Biochemist: The target is a bacterial cupin type-2 domain-containing protein: MKTATEVVKLDHVISDLLPSCQTGSVEVQRDIPHHEHEPHTHPCDELLHVIRGSITFYIDGEPFTCFKGDRLSLKRNTPHSSKAGPNGCTYVIAVLKS

The starting nanobody, numbered sequentially along the chain, is: QVQLVESGGGLVQAGGSLRLACIASGRTFSDYSMAWFRQAPGKEREFVAAINRSGNVTYYGESVKGRFTISRDNAKNTVYLQMNRLKPEDTAVYFCAARLGRGLSANRPEGYEFWGQGTQVTVSS

Structure prediction before any mutation:
């Protein structure tokens, strides 16, 4: 069993990103420096929260550069791509399933 | 040619809520991405929130995440900022901004072509 401190921190992250009455999942993604994700969509609404580093999301050609603590909300079926910053990026993705 | 007018500012107690509105005059509001910035006395202008043209992407700075919600109504040429759980640190002049450009990130004030005159929000403890 991990320490109580680790359990409490994870619970806080999950509670903060997923409403208690909302079915969904929370994923952790790490991108190495300058890593790019090609354009794609997701079938569910997503809430992204940056833990470390930076990442720029491109939606309809418009850049949204997110740093530690920033949040970006994407409605389902929104085409987007991304590029991690010079120090990479670790971010959490809350997927809101209906 | 595009004028932005903010409203809804005022005095509110900590823990309270306030809703700002920004009404655009001029053509083609639906072509603009919109943002809110704020500036407290003696500080640099700080990014608060942004919303793209269609409203399917919203983006928030760390200091306001989970408490503020940006939205837009293109039929009314209006963007809103719902501010909940207000803190004294939220005290600032709030500016609405609009852009067509795509060269700079939505959180960079240099990327915004049109600005309102601002509305004062004061949060008392």
């Amino acid at each position: 069993m991990k320490t109580a401190t680790e359990v409490v921190k994870l619970d806080h992250v999950i509670s903060d990103l997923l409403p208690s009455c909302q079915t969904g999942s929370v994923e952790v993604q790490r991108d190495i420096p300058h890593h790019e994700h090609e354009p794609h969509t997701h079938p569910c609404d997503e809430l992204l929260h940056v833990i470390r580093g930076s990442i720029t999301f491109y939606i309809d050609g418009e850049p949204f550069t997110c740093f530690k603590g920033d949040r970006l909300s994407l409605k389902r079926n929104t085409p987007h791509s991304s590029k991690a910053g010079p120090n990479g990026c670790t971010y959490v993705i809350a997927v809101l399933k209906s | 040619q595009v004028q932005l007018v903010e409203s809804g500012g005022g005095l509110v107690q900590a823990g309270g809520s306030l809703r700002l509105a920004c009404i655009a005059s001029g053509r083609t509001f639906s072509d603009y991405s919109m943002a809110w910035f704020r500036q407290a006395p003696g500080k640099e202008r700080e990014f608060v929130a942004a919303i793209n043209r269609s409203g399917n992407v919203t983006y928030y700075g760390e200091s306001v995440k989970g408490r503020f919600t940006i939205s837009r109504d293109n039929a009314k040429n209006t963007v809103y900022l719902q501010m909940n759980r207000l803190k004294p640190e939220d005290t600032a002049v709030y500016f609405c901004a609009a852009r067509l450009g795509r060269g700079l990130s939505a959180n960079r004030p240099e990327g915004y072509e049109f600005w309102g005159q601002g509305t004062q929000v004061t949060v008392s403890s």

Structural biologist: The structures and binding effects, however plausible, are all computed rather than measured.

Biochemist: Could R99L, in the binder's CDR3, weaken the interaction?

Structural biologist: Yes, it is predicted to weaken it greatly. R99 rests against target E62 and forms a salt bridge with it. Leucine cannot pair with a carboxylate, which may be why no reliable complex emerges.

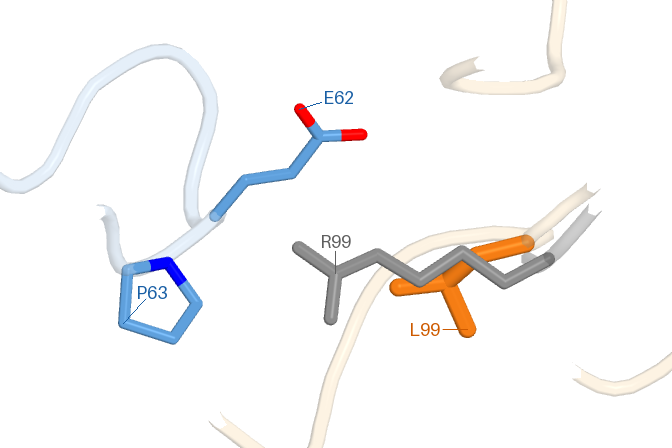
R99L near target E62 and P63, with the old side chain gray, the new one orange and target residues blue. The close-ups each come from a single predicted structure, whose polar contacts are dashed; the text counts only contacts that most of the models share.

Biochemist: Is S105T, also in CDR3, worth pursuing?

Structural biologist: No, it is expected to bind far worse. S105 sits against target T65, hydrogen bonding to its side chain and backbone. Threonine keeps the hydroxyl, but its extra methyl may crowd the site; the modelled complex is too uncertain to tell.

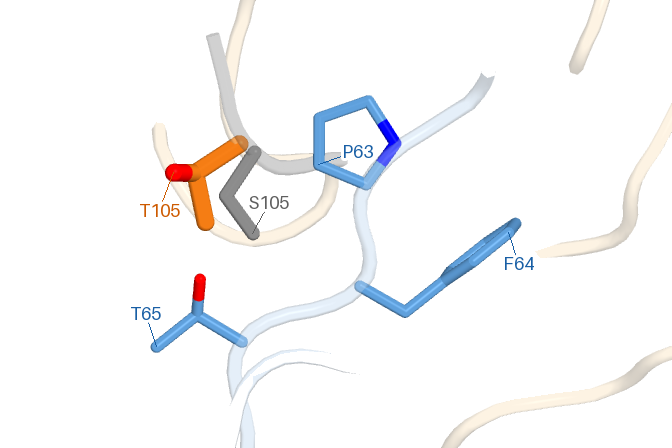
S105T beside target P63, F64 and T65.

Biochemist: With S105D, would the binder hold on more firmly?

Structural biologist: No, far less firmly, by prediction. Aspartate still hydrogen bonds to target T65 but loses the backbone bond and close fit, and binder R102 slips off target E62. The site seems to prefer a small, neutral hydroxyl.

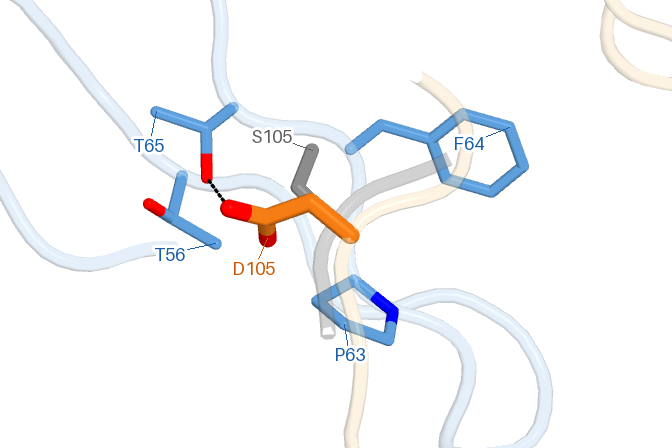
S105D with target T56, P63, F64 and T65.

Biochemist: Could Y59K, in CDR2, weaken binding?

Structural biologist: Yes, the computed loss is large. Y59 lies on target F64, C66 and D70, hydrogen bonding to D70 and the T65 backbone. Lysine keeps much of this and forms a salt bridge with D70, but binder R53 loses its own with target D60. A flexible, charged chain is probably a poor replacement for a ring on this largely nonpolar patch.

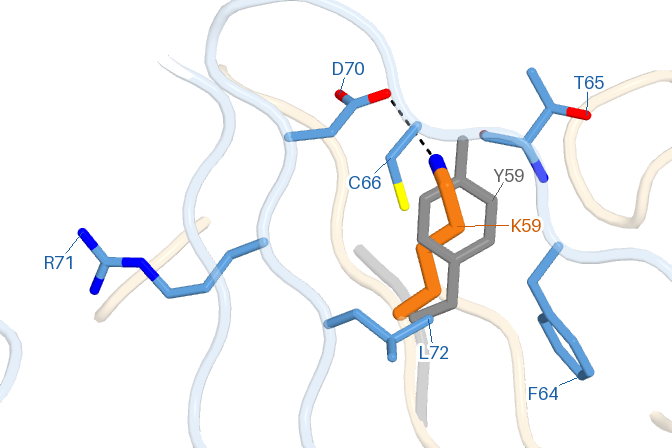
Y59K among target F64, T65, C66, D70, R71 and L72.

Biochemist: Is S54K+A106P worth pursuing?

Structural biologist: No, predicted binding is much worse. In CDR2, position 54 goes from no steady contact to merely brushing target D60. In CDR3, proline still touches target F64 but lacks an amide hydrogen, and A106's backbone bond to target P63 disappears. That is a plausible cause, though neither substitution is tested alone.

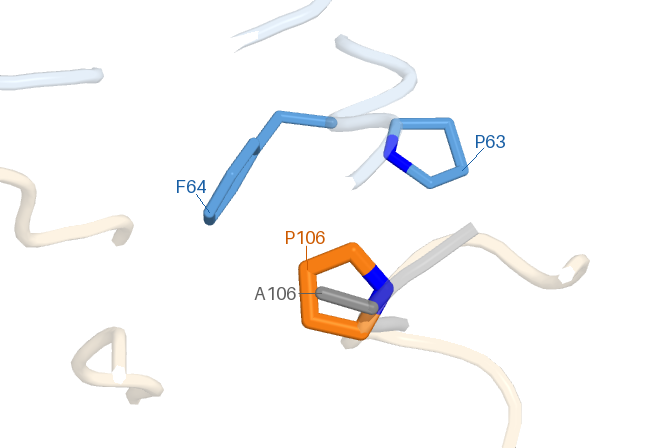
A106P beside target P63 and F64.

Biochemist: Would R53K+L104G give a firmer hold?

Structural biologist: No, the modelled hold is far weaker. Lysine keeps the charge of CDR2's R53 but loses the salt bridge to target D60, perhaps through shorter reach. CDR3 position 104 only grazes target P63 either way, although glycine could loosen the loop, and binder R102 leaves target G61 and E62. Either substitution could be responsible.

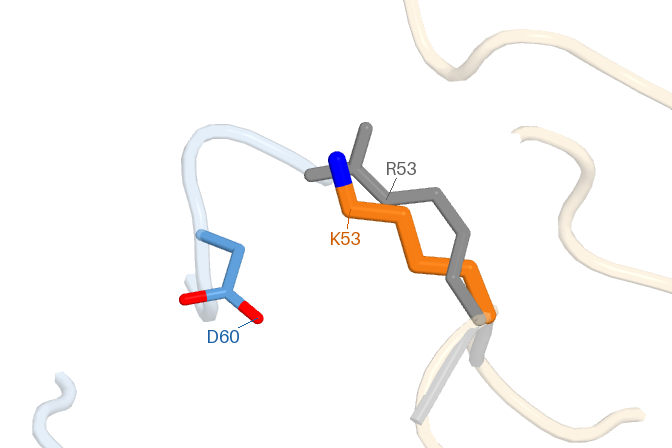
R53K near target D60.

Biochemist: Could L104Y+S105D weaken the interaction?

Structural biologist: Yes, severely, the prediction says. No dependable complex remains to show what replaces L104's light touch on target P63 or S105's bonds to T65. S105D already does badly alone, so I can say only that tyrosine fails to rescue it.

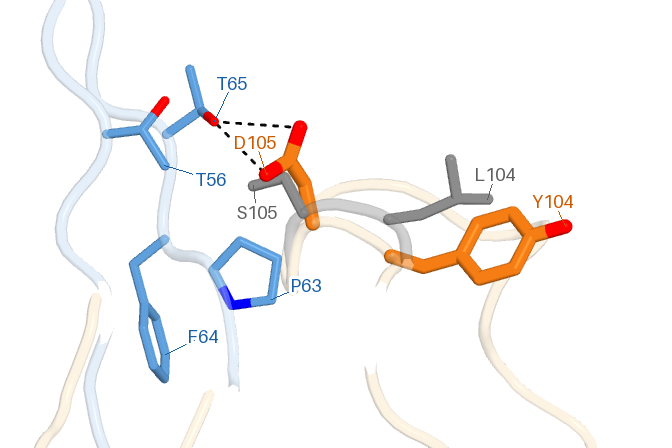
L104Y+S105D near target T56, P63, F64 and T65.

Biochemist: Is N56S+T58G, in CDR2, worth pursuing?

Structural biologist: Yes, it is predicted to bind better and becomes the incumbent. S56 keeps the backbone bond to target K75 and the contact with T78, while losing asparagine's hydrogen bond to T78 and packing on K75. G58 keeps the backbone pairing with target S73 and adds a hydrogen bond to it. Smaller side chains may let CDR2 settle against this target strand, but the credit belongs to the pair.

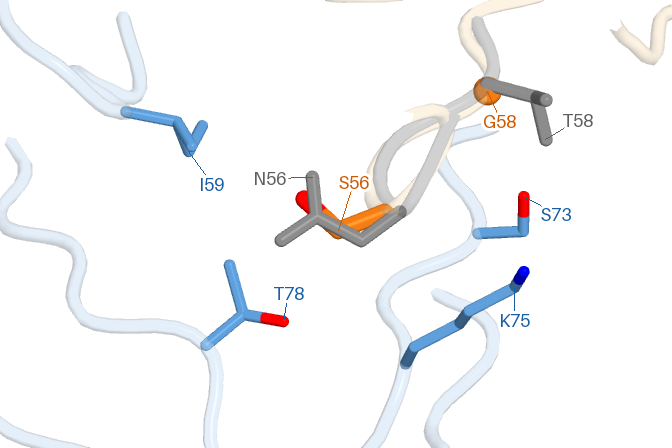
N56S+T58G alongside target I59, S73, K75 and T78.

Biochemist: Would adding R99N make the hold firmer?

Structural biologist: No, it is expected to be far weaker. Short, neutral asparagine loses the salt bridge to target E62 and finds no steady partner. Binder S105 and A106 also lose their bonds to the target backbone, suggesting that the arginine helps position CDR3.

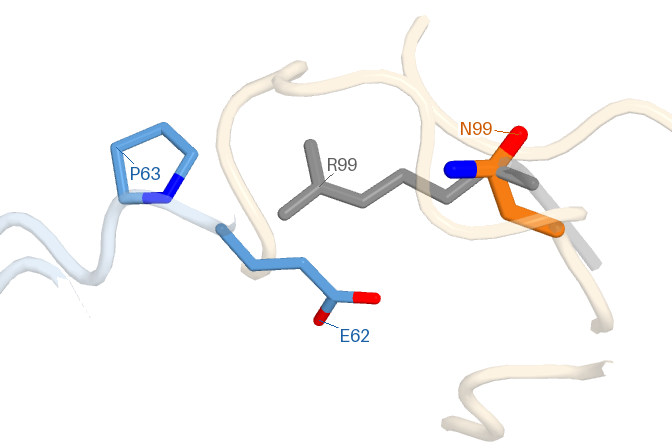
R99N near target E62 and P63.

Biochemist: Could G55A, in CDR2, weaken binding?

Structural biologist: Unlikely; it is predicted to strengthen it, and it joins the incumbent. Both residues only skim target K75, and binder N52 and R53 even lose contacts, so the interface doesn't explain the gain. Alanine might stiffen the loop in a useful shape.

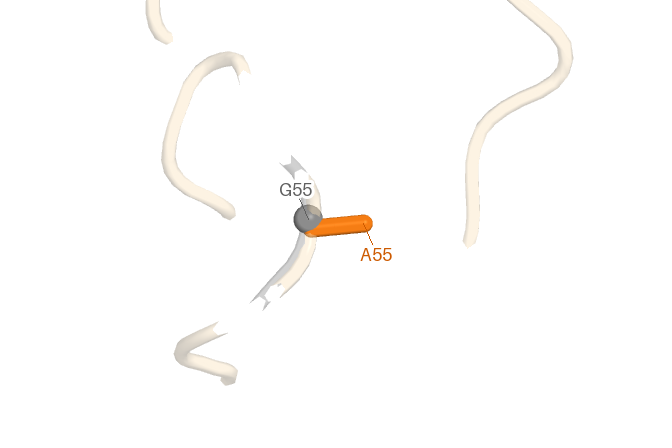
G55A, with no target residue near enough to be drawn.

Biochemist: Is D31T+G58T worth pursuing?

Structural biologist: No, computed binding is far worse. Position 31, in CDR1, has no steady target contact either way. Restoring T58 removes the added bond to target S73, and binder Y60 stops resting on target R71. That fits a preference for glycine, though D31T may contribute.

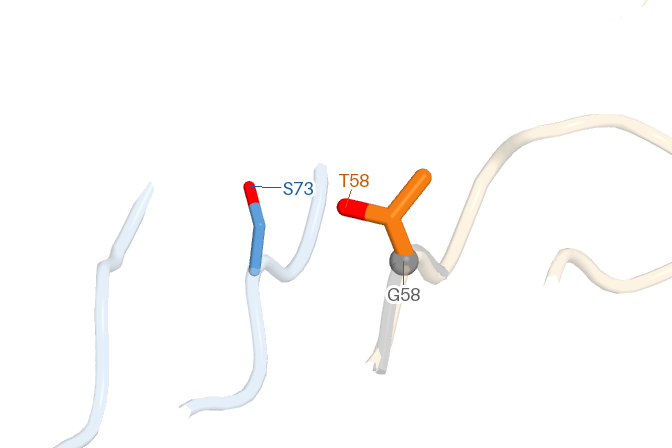
G58T beside target S73.

Biochemist: With N107D, in CDR3, would the binder hold more firmly?

Structural biologist: No, less firmly, by prediction. Asparagine lightly touches target T65 and F67, aspartate only T65, and binder Y59 loses its bond to target D70. Added negative charge may be unwelcome on a surface already carrying several acidic residues.

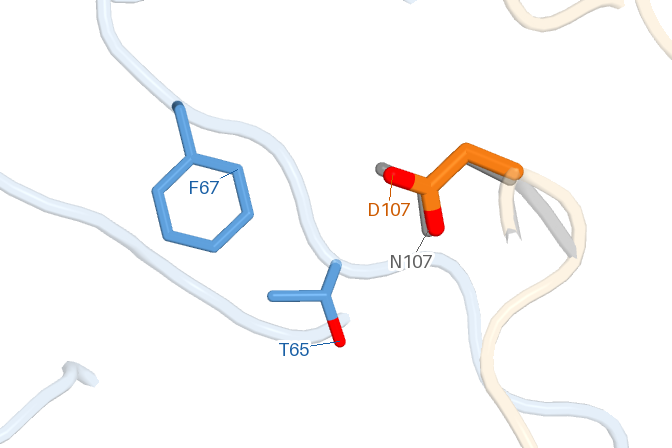
N107D near target T65 and F67.

Biochemist: Could S33P, in CDR1, weaken the interaction?

Structural biologist: Yes, the expected loss is large. Serine hydrogen bonds to target E62, whereas proline just lies against it, and binder R99 stops packing there. The carboxylate probably needs that donor, though proline may also distort the backbone.

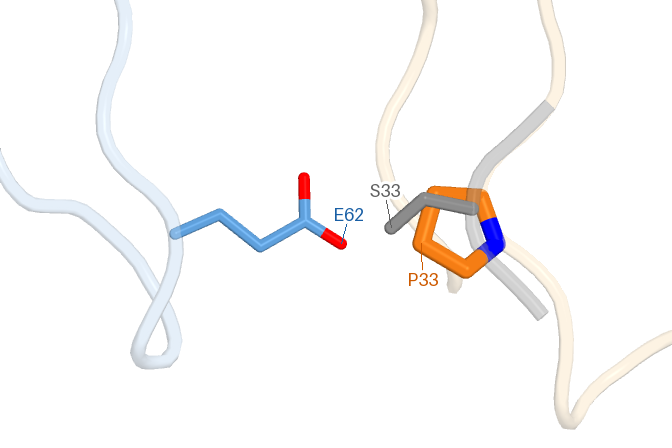
S33P beside target E62.

Biochemist: Is N52L+R99K worth pursuing?

Structural biologist: No, it is predicted to bind far worse. N52, in CDR2, lightly touches target I59, E62 and F64, while R99 pairs with that same E62. The variant has no trustworthy placement. Leucine might crowd the site, or lysine might mimic arginine poorly; I can't separate them.

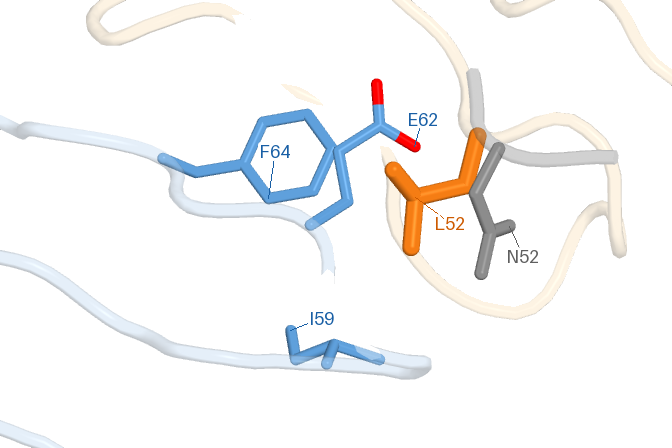
N52L near target I59, E62 and F64.

Biochemist: Would V57P give a firmer hold?

Structural biologist: No, a much weaker one is predicted. V57, in CDR2, nestles against hydrophobic target I59, F64 and L72, and its neighbors pair with the target backbone. Proline could upset both arrangements, but the variant yields no convincing complex to inspect.

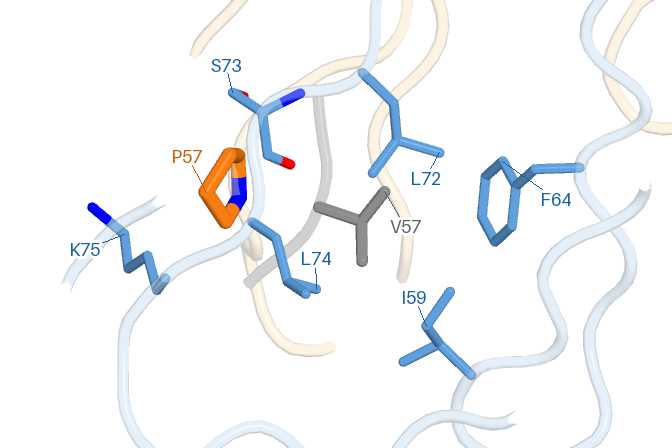
V57P laid onto the incumbent's pose, with target I59, F64, L72, S73, L74 and K75.

Biochemist: Could Y59F weaken binding?

Structural biologist: Unlikely; modelled binding improves, and this becomes the incumbent. The ring stays on target F64, C66 and D70, giving up the hydrogen bonds to T65 and D70, while binder N107 bonds to the T65 backbone. Together with Y59K, this suggests that ring packing matters more here than polar bonds.

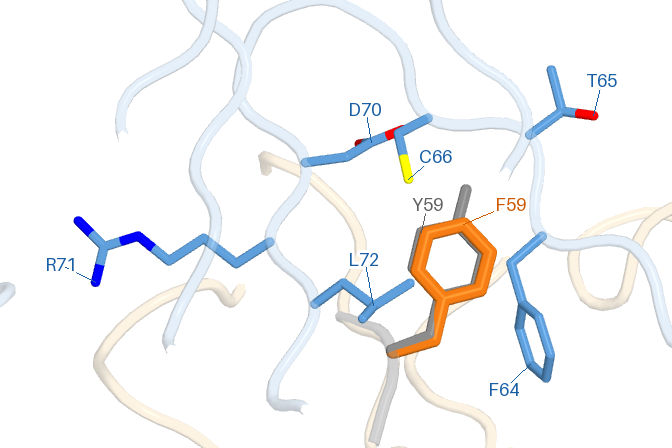
Y59F among target F64, T65, C66, D70, R71 and L72.

Biochemist: Is R99P worth pursuing?

Structural biologist: No, expected binding is far worse. Proline loses the salt bridge to target E62 and makes no steady contact, and binder R53 loses its bridge to target D60. As with leucine and asparagine, the missing long, positive side chain is the likely problem.

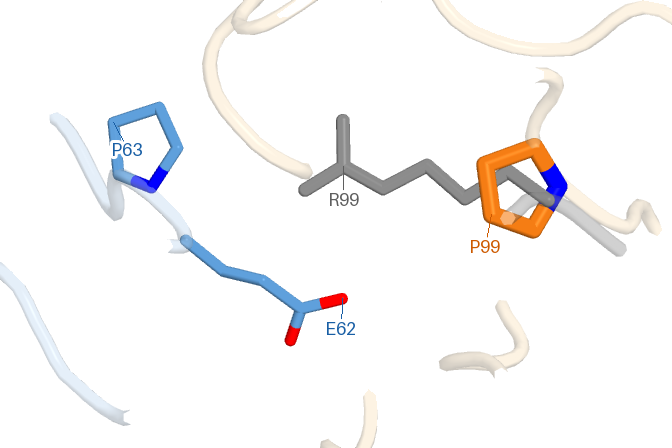
R99P near target E62 and P63.

Biochemist: Would S56L+A106S make the hold firmer?

Structural biologist: No, it is predicted to be weaker. L56 keeps the backbone bond to target K75 and the T78 contact, and adds packing on K75. S106 keeps alanine's contacts with target P63 and F64. These contacts don't explain the decline or show which substitution causes it.

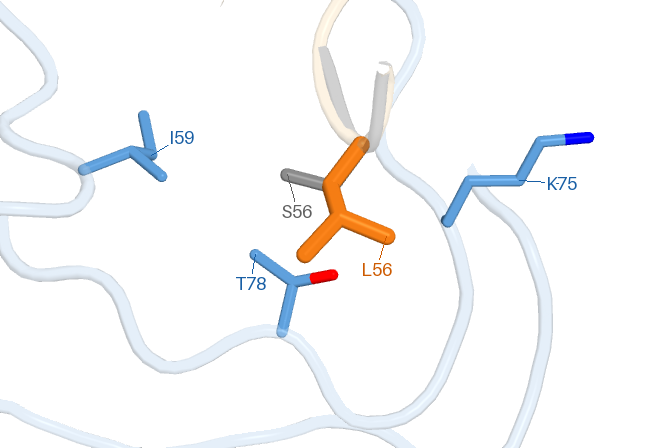
S56L near target I59, K75 and T78.

Biochemist: Which design is best overall?

Structural biologist: The one carrying G55A+N56S+T58G+Y59F, predicted to bind far better than the start, with a confidently modelled interface: QVQLVESGGGLVQAGGSLRLACIASGRTFSDYSMAWFRQAPGKEREFVAAINRSASVGFYGESVKGRFTISRDNAKNTVYLQMNRLKPEDTAVYFCAARLGRGLSANRPEGYEFWGQGTQVTVSS

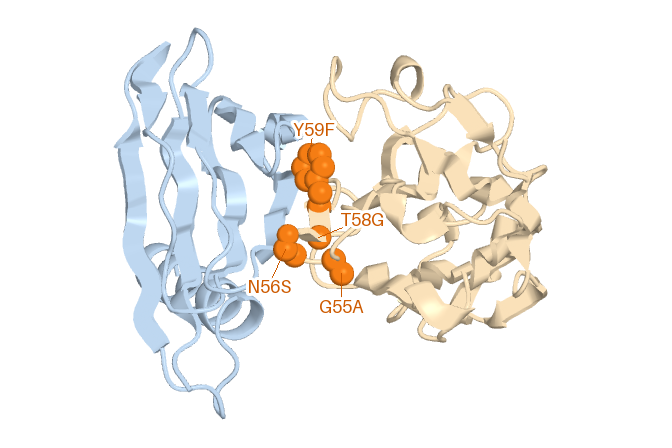
The final complex, with the target pale blue, the binder pale orange and side chains differing from the start as orange spheres.

Biochemist: What does this target want from a binder?

Structural biologist: The predictions favor a CDR2 that pairs its backbone with target S73 and K75, continuing through framework Y60 to target R71. Small residues suit this stretch: A55, and S56 with G58 as a pair. Hydrophobic V57 and aromatic F59 cover the patch around target F64.

For the acidic loop and strand, they favor binder R99 and the S33 hydroxyl at target E62, with R53 and R102 at target D60, although R53 is never changed alone and R102 never at all. In CDR3, small, neutral S105 suits target T65, and A106 offers a backbone bond to P63.

They disfavor losing R99, lysine at 59, threonine at 105, aspartate at 105 or 107, and proline at 33, 57 and possibly 106. Extra contacts alone don't promise better predicted binding.